Interviewer: The target is the DUF4426 domain-containing protein from Spiribacter salinus: MTTMHRFLVRSTALMLLALAITASAQRAETFDDYEVHYNAIPTGSLNPSVAESYGILRSRTKALVMITVLQDGQPVPASVEIGVRDDREDLRDIPAQRVREDDWVSYIGTFDYEPDESLNFELMVNPHGPGGPYAVRFRQAVPGVD

The starting minibinder is: SKKRRRRKLIKEAEAFAKKLPPEERREAEAALERILENADDDDDEVISELIDLINKMMLQLMQAQADA

Folding the sequences together gives this model.
Amino acid sequence: MTTMHRFLVRSTALMLLALAITASAQRAETFDDYEVHYNAIPTGSLNPSVAESYGILRSRTKALVMITVLQDGQPVPASVEIGVRDDREDLRDIPAQRVREDDWVSYIGTFDYEPDESLNFELMVNPHGPGGPYAVRFRQAVPGVD
Amino acid sequence: SKKRRRRKLIKEAEAFAKKLPPEERREAEAALERILENADDDDDEVISELIDLINKMMLQLMQAQADA
Repeated sequence: MTTMHRFLVRSTALMLLALAITASAQRAETFDDYEVHYNAIPTGSLNPSVAESYGILRSRTKALVMITVLQDGQPVPASVEIGVRDDREDLRDIPAQRVREDDWVSYIGTFDYEPDESLNFELMVNPHGPGGPYAVRFRQAVPGVD
Repeated sequence: SKKRRRRKLIKEAEAFAKKLPPEERREAEAALERILENADDDDDEVISELIDLINKMMLQLMQAQADA
């Protein structure tokens, strides 16, 4: 049990649904000795200079998903395929871009979204070890930006 | 262990922050401090927040390199 909810029970019912889903189970998944961490954010939350560097248009209707594959606490390279959909659309394949600094490596993909609507993500992650590829499925709502 | 992984991620976050320009470094260090103020030894959310912060700083560093 990983919930932190000994206070503010009544005013957080809606937030608890979103936070409990994302906080208790939804930001990482373990496969063999790998951990796959994931998170999606609005592109409007990026520092403007960061968005310019990636050719990302900061937009109220564009989001970015980031994936990091760890082995024994160290990020490792992997083949990453990203699929995303809302409940009304078919799965969209999103090109994954590898981002790297020193020994840290992650993968990003940008996509159009409707703020506050829950999205379904389907990842295929292959770190090219003895196991895998691994299927990762998660659901996350990405908030809007003002 | 979770404690060992957390310590490695904190050191990594500090290393990334030191590479940032002054304004961005200040913001990253404040974010790190906030994560650690809410930390619990057994809180898996802290590990995920540290990874999110490191990823954000990595993106910031790639922008700085492209501008040079």

Designer: Every structure and binding outcome here is computed rather than measured.

Interviewer: Compare the Q60W variant with the starting design. Which is predicted to bind more tightly?

Designer: Neither; they look equivalent, so the starting design stays. Binder Gln60, on helix 3, rests against target Val50, and tryptophan does the same. The backbone of binder Leu59 gains a hydrogen bond to target Tyr54, but the large ring itself finds no new partner.

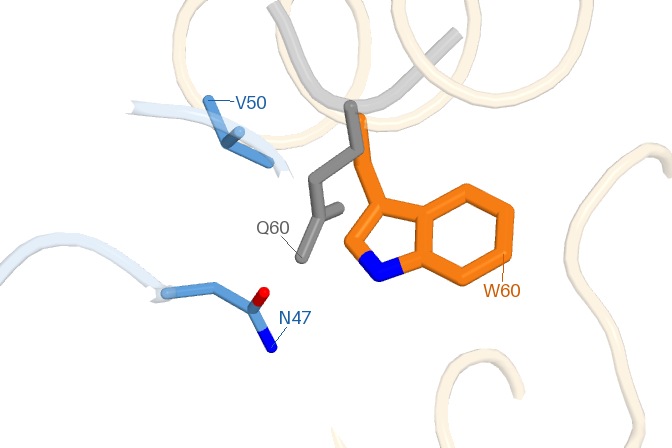
Q60W near target Asn47 and Val50, with the old side chain in gray, the new one in orange and target residues in blue. These views use one predicted model apiece and draw its polar contacts as dashes; only those that persist from model to model count as bonds in the text.

Interviewer: Were the binder to carry N55E, how would it fare?

Designer: Far worse, by prediction. Binder Asn55, on helix 3, lies against target Met66 and hydrogen-bonds to Thr68, Trp104 and Ser106. With glutamate, no reliable bound structure emerges. An amide both donates and accepts hydrogen bonds, whereas glutamate is longer, charged and only accepts, so it probably cannot satisfy this site.

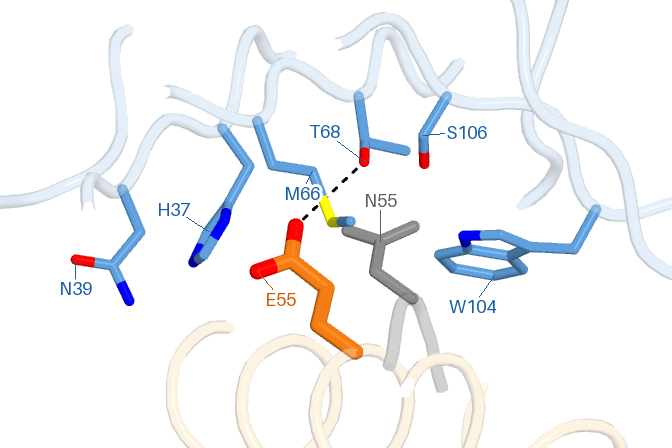
N55E with target Met66, Thr68, Trp104 and Ser106.

Interviewer: Should I worry about what L59W does to binding?

Designer: Yes, binding is predicted to worsen greatly. Binder Leu59 nestles among target Val50, Tyr54, Met66 and Val99, and the tryptophan variant has no dependable placement on the target. A hydrophobic side chain suits those neighbors, but the broad, rigid indole may be too bulky.

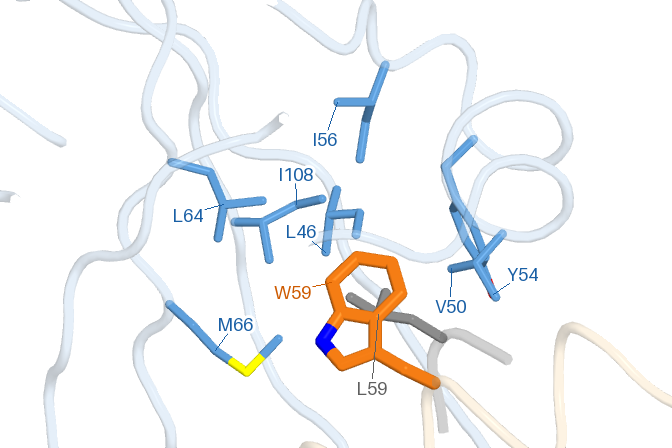
L59W with target Val50, Tyr54, Met66 and their neighbors.

Interviewer: Might L59R be expected to bind more poorly than the starting design?

Designer: Yes, much poorer binding is expected. Again the way the binder sits becomes uncertain. Arginine is flexible, but it would bring a charge into the largely nonpolar patch that leucine covers, and shedding water there is likely costly.

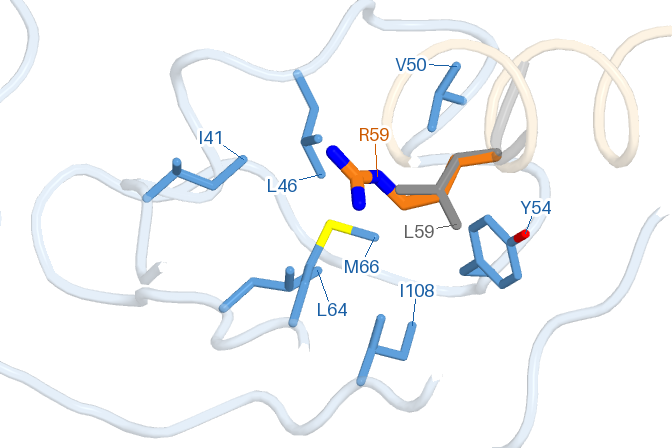
L59R laid onto the earlier design's pose, with target Val50, Tyr54, Met66 and their neighbors.

Interviewer: Is E49T predicted to strengthen or weaken binding?

Designer: Neither; predicted binding stays about the same, and the edit is not kept. Binder Glu49, on helix 3, only grazes target Arg27. Threonine hydrogen-bonds to that arginine, but a neutral bond in place of a loosely positioned negative charge may be an even trade.

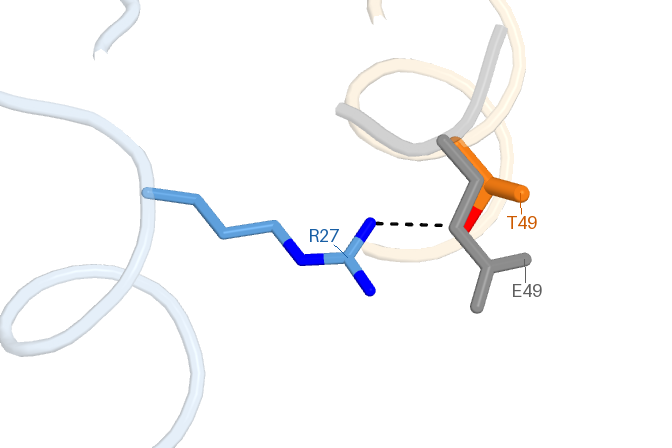
E49T beside target Arg27.

Interviewer: How does binding shift, if at all, with R5H/E49A/I54L/N55G?

Designer: The prediction shifts sharply downward, with no trustworthy complex. In the starting design, binder Arg5 on helix 1 forms a salt bridge with target Glu35 and touches Gly73. Binder Glu49 brushes target Arg27, and binder Ile54 leans on target Trp104. Histidine is shorter than arginine and mostly uncharged, while glycine removes the hydrogen-bonding side chain of Asn55 and tends to loosen a helix. I suspect the glycine, but these edits cannot be separated.

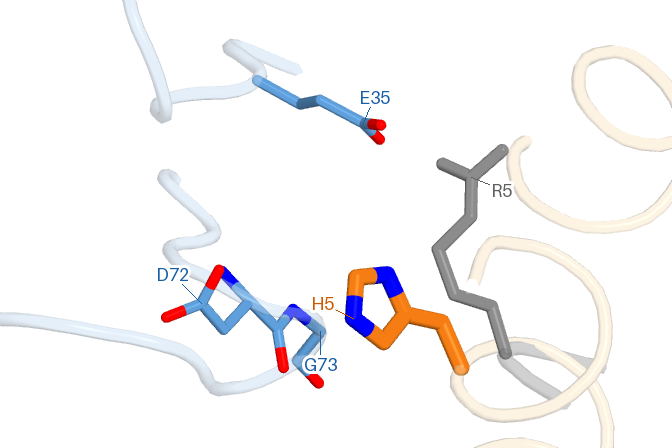
R5H, one of this variant's edits, with target Glu35, Asp72 and Gly73.

Interviewer: Compare E49D with the starting design. Which should bind more tightly?

Designer: The E49D variant is predicted to, and it becomes the best design so far. Where binder Glu49 hardly reaches target Arg27, Asp49 forms a salt bridge with it. The charge is unchanged, so the shorter side chain presumably holds its carboxylate in a better position.

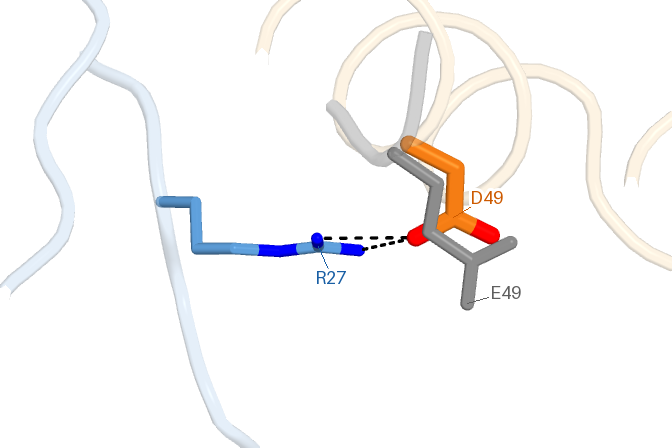
E49D beside target Arg27.

Interviewer: Were that design to carry D49L, how would it fare?

Designer: Predicted binding is worse, so aspartate stays. Leucine cannot form the salt bridge and only skims target Arg27. Binder Ser48 also loses contact with Arg27, and binder Asp52 no longer sits snugly against target Asn39. This suggests that the charge pair helps seat this stretch of helix 3.

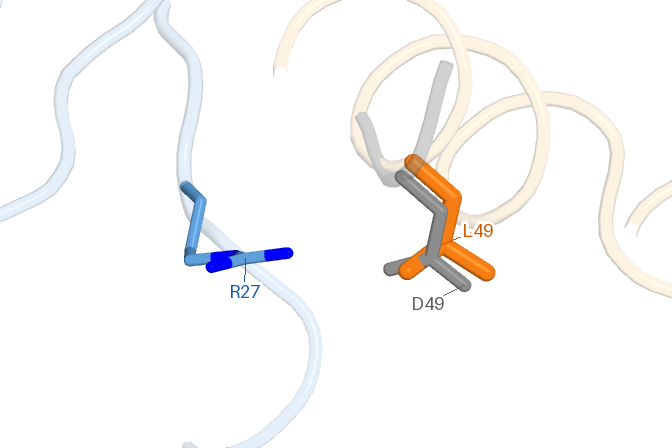
D49L beside target Arg27.

Interviewer: Is L61I anything to worry about?

Designer: No, it seems to leave predicted binding alone, and leucine stays. Binder Leu61, on helix 3, lies against target Glu101, as does isoleucine. They are the same size, and this contact apparently cares little where the side chain branches.

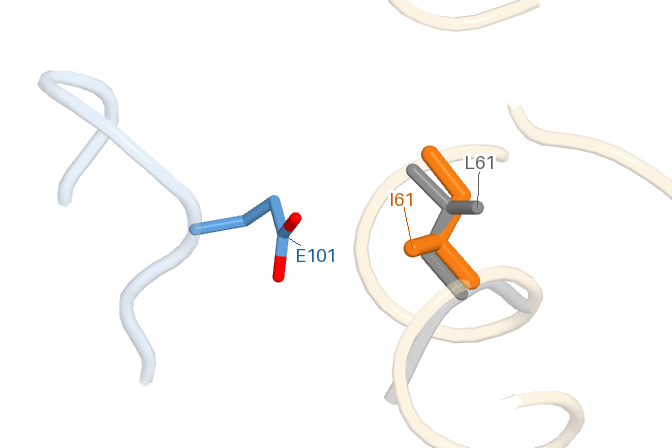
L61I beside target Glu101, with the old binder laid onto the new pose.

Interviewer: Might L59A be expected to bind more poorly?

Designer: Yes, poorer binding is expected. Binder Leu59 reaches target Val50, Tyr54 and Met66, while alanine manages only a faint touch on Leu46. Elsewhere, binder Glu24 gains contact with target Asn47, and binder Asp52 loses a hydrogen bond to target His37. Alanine probably leaves the hydrophobic patch underfilled, a milder problem than excess bulk or charge.

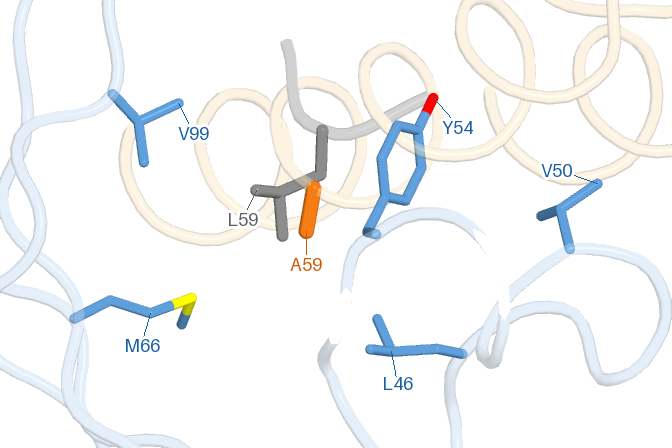
L59A with target Leu46, Val50, Tyr54, Met66 and Val99.

Interviewer: Is F16I/D52N/N55L/M58A predicted to strengthen or weaken binding?

Designer: To weaken it greatly, leaving no credible bound arrangement. In the best design so far, binder Phe16 covers target Glu101 and Trp104. Binder Asp52 pairs with target Arg27 and hydrogen-bonds to His37 and Asn39. Binder Met58 spans target Val99, Arg100, Glu101 and Trp104. These edits remove an aromatic ring, a charge, the amide of Asn55 and most of the methionine side chain, so no single one can take the blame.

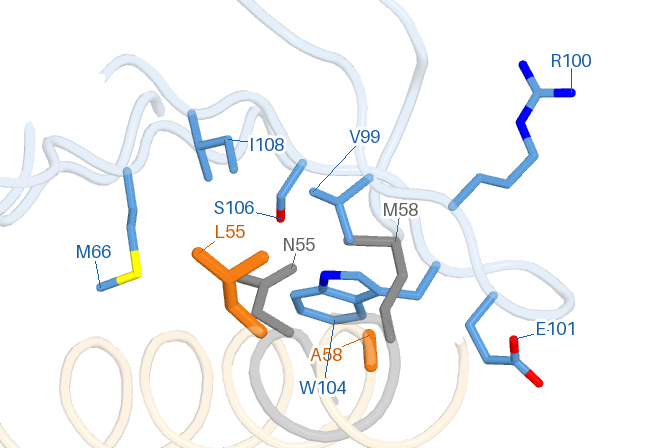
N55L and M58A with target Met66, Val99, Glu101, Trp104 and Ser106.

Interviewer: Can you tell me how binding shifts with M58Q alone?

Designer: It shifts far downward in the prediction. Binder Gln58 still meets target Val99 and Glu101 and adds a hydrogen bond to the backbone of Trp104. However, it loses methionine's packing against Arg100 and Trp104. The lengths are similar, so I infer that the new bond does not repay burying a polar group and losing that close fit.

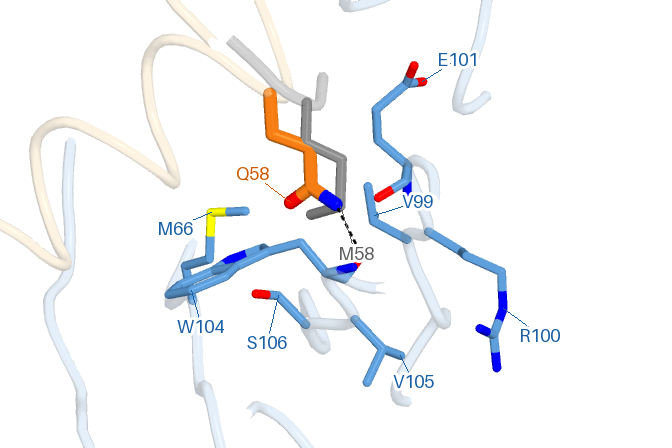
M58Q with target Val99, Arg100, Glu101 and Trp104.

Interviewer: Compare R5K/I51V/L59M/M62N with the best design so far. Which is predicted to bind more tightly?

Designer: The variant, and all its edits carry forward. Binder Lys5 keeps the salt bridge to target Glu35 and the contact with Gly73, and adds contact with Asp72. Binder Val51 still touches target His37 and Trp104, but trades Leu70 for Thr68. Binder Met59 covers the same target Val50, Tyr54 and Met66 as leucine, consistent with a need for a medium-sized nonpolar side chain.

Binder Asn62 gives up methionine's contact with target Val99, stays against Tyr54, and hydrogen-bonds to Tyr54 and the backbone of Arg100. Meanwhile, binder Glu45 loses its salt bridge to target Arg27, and binder Asp52 loses its bond to target His37 and its packing against Asn39. The new hydrogen bonds may help, but the gain belongs to the set.

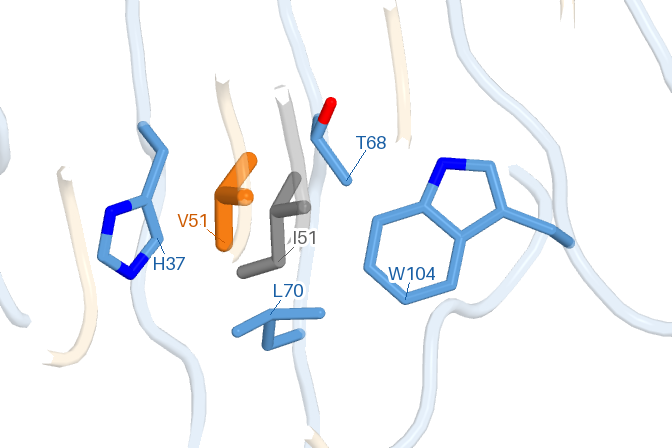
I51V, one of this variant's edits, with target His37, Thr68, Leu70 and Trp104.

Interviewer: Were the binder now to carry E37G/D40N/E45R/M58F, how would it fare?

Designer: Far worse, by prediction, so none is kept. Binder positions 37, on helix 2, and 40, in a loop, make no lasting target contact before or after. Binder Glu45 lightly touches target Arg27, while Arg45, bearing the same charge as that residue, has no stable contact. Binder Phe58 retains target Val99, Glu101 and Trp104 but loses Arg100, and binder Asn62 loses its bond to the Arg100 backbone. A rigid ring may fit poorly, though charge repulsion or a helix weakened by glycine could also contribute.

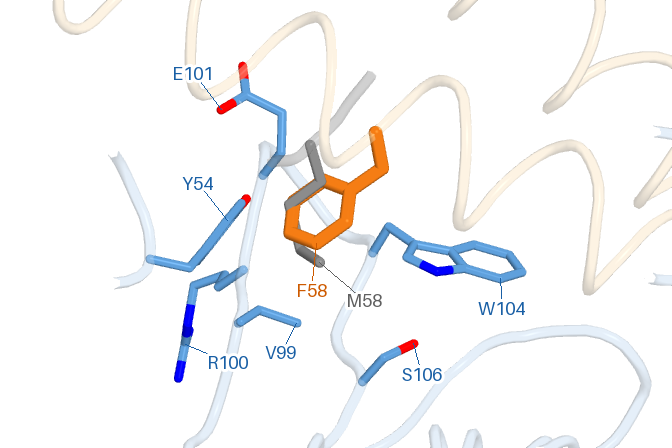
M58F, one of this variant's edits, with target Val99, Arg100, Glu101 and Trp104.

Interviewer: Should I be concerned about E27Q?

Designer: No, predicted binding is essentially unchanged, and glutamate stays. Binder position 27, on helix 2, has no persistent contact with the target as either residue, which probably explains why removing its charge matters so little.

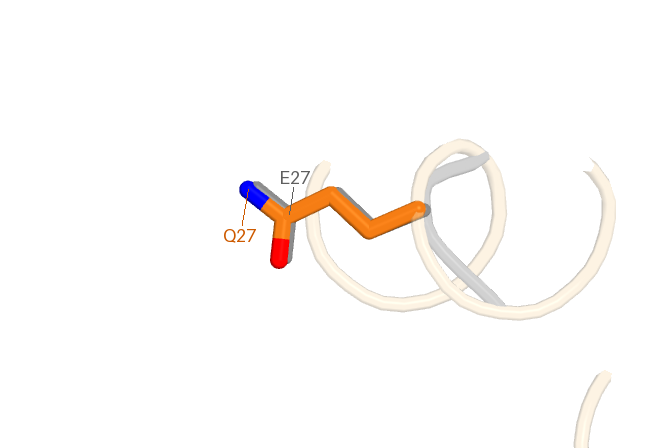
E27Q, with no target residue close enough to be drawn.

Interviewer: Might E12R be expected to bind more poorly?

Designer: No; it is predicted to bind better and becomes the best design so far. Binder Glu12, on helix 1, rests against target Trp104. Arginine preserves that contact and adds a salt bridge to Asp103, although binder Val51 loses touch with Trp104. The target's Glu101, Asp102 and Asp103 form an acidic stretch, so reversing the charge plausibly turns repulsion into attraction.

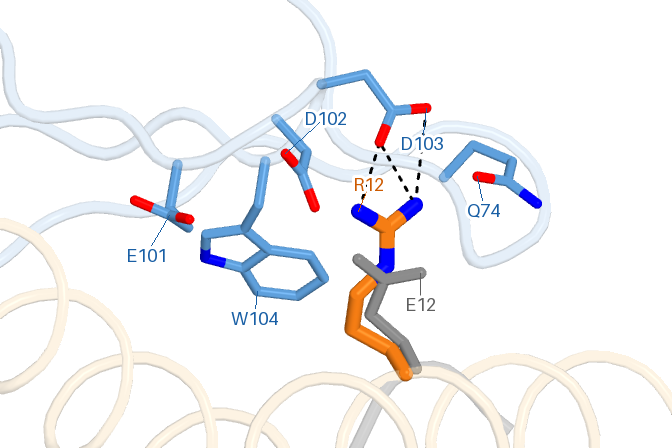
E12R with target Glu101, Asp102, Asp103 and Trp104.

Interviewer: Is E24L predicted to strengthen or weaken binding?

Designer: Neither; predicted binding stays about the same, so it is not kept. Binder Glu24, on helix 2, just brushes target Asn47, and leucine finds no regular partner. Binder Met58 also loses contact with target Trp104, and the contacts do not explain why that costs so little.

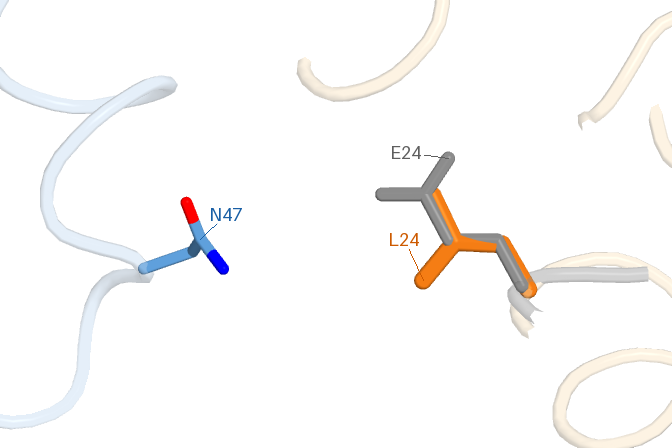
E24L near target Asn47.

Interviewer: Which design comes out best overall?

Designer: The one carrying R5K/E12R/E49D/I51V/L59M/M62N. It is predicted to bind far better than the start, with a confidently modelled interface. Its sequence is: SKKRKRRKLIKRAEAFAKKLPPEERREAEAALERILENADDDDDEVISDLVDLINKMMMQLNQAQADA

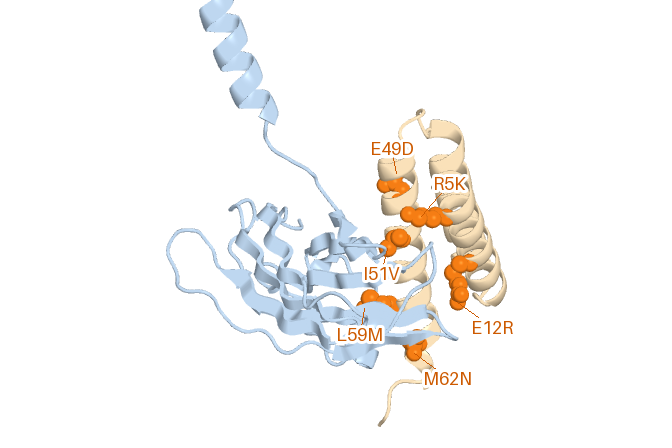
The final complex, with the target in pale blue, the binder in pale orange and side chains that differ from the start as orange spheres.

Interviewer: What does this target want from a binder?

Designer: The predictions favor a closely fitted center on binder helix 3. Asn55 supplies a small, neutral amide for target Thr68, Trp104 and Ser106, and every variant replacing it fares far worse. Position 58 favors flexible, nonpolar methionine along target Val99 to Glu101 and Trp104. Position 59 takes leucine or methionine against target Val50, Tyr54 and Met66. Binder Leu9, Phe16 and Ile54 also gather around target Trp104, and binder Asn62 ends up hydrogen-bonded to target Arg100 and Glu101, though none is tested alone.

Around that center, they favor complementary charges. Binder Asp49 faces target Arg27, joined by binder Glu45 and Asp52. On helix 1, Arg12 pairs with target Asp103. The final model also pairs binder Lys5 with target Glu35, binder Arg4 and Lys8 with target Asp72, and binder Lys19 with target Glu101 and Asp102.

They argue against glutamate at binder position 55, glutamine at 58, leucine at 49, and a bulky, charged or tiny side chain at 59. The edits tried at binder positions 24, 27, 60 and 61 make little predicted difference.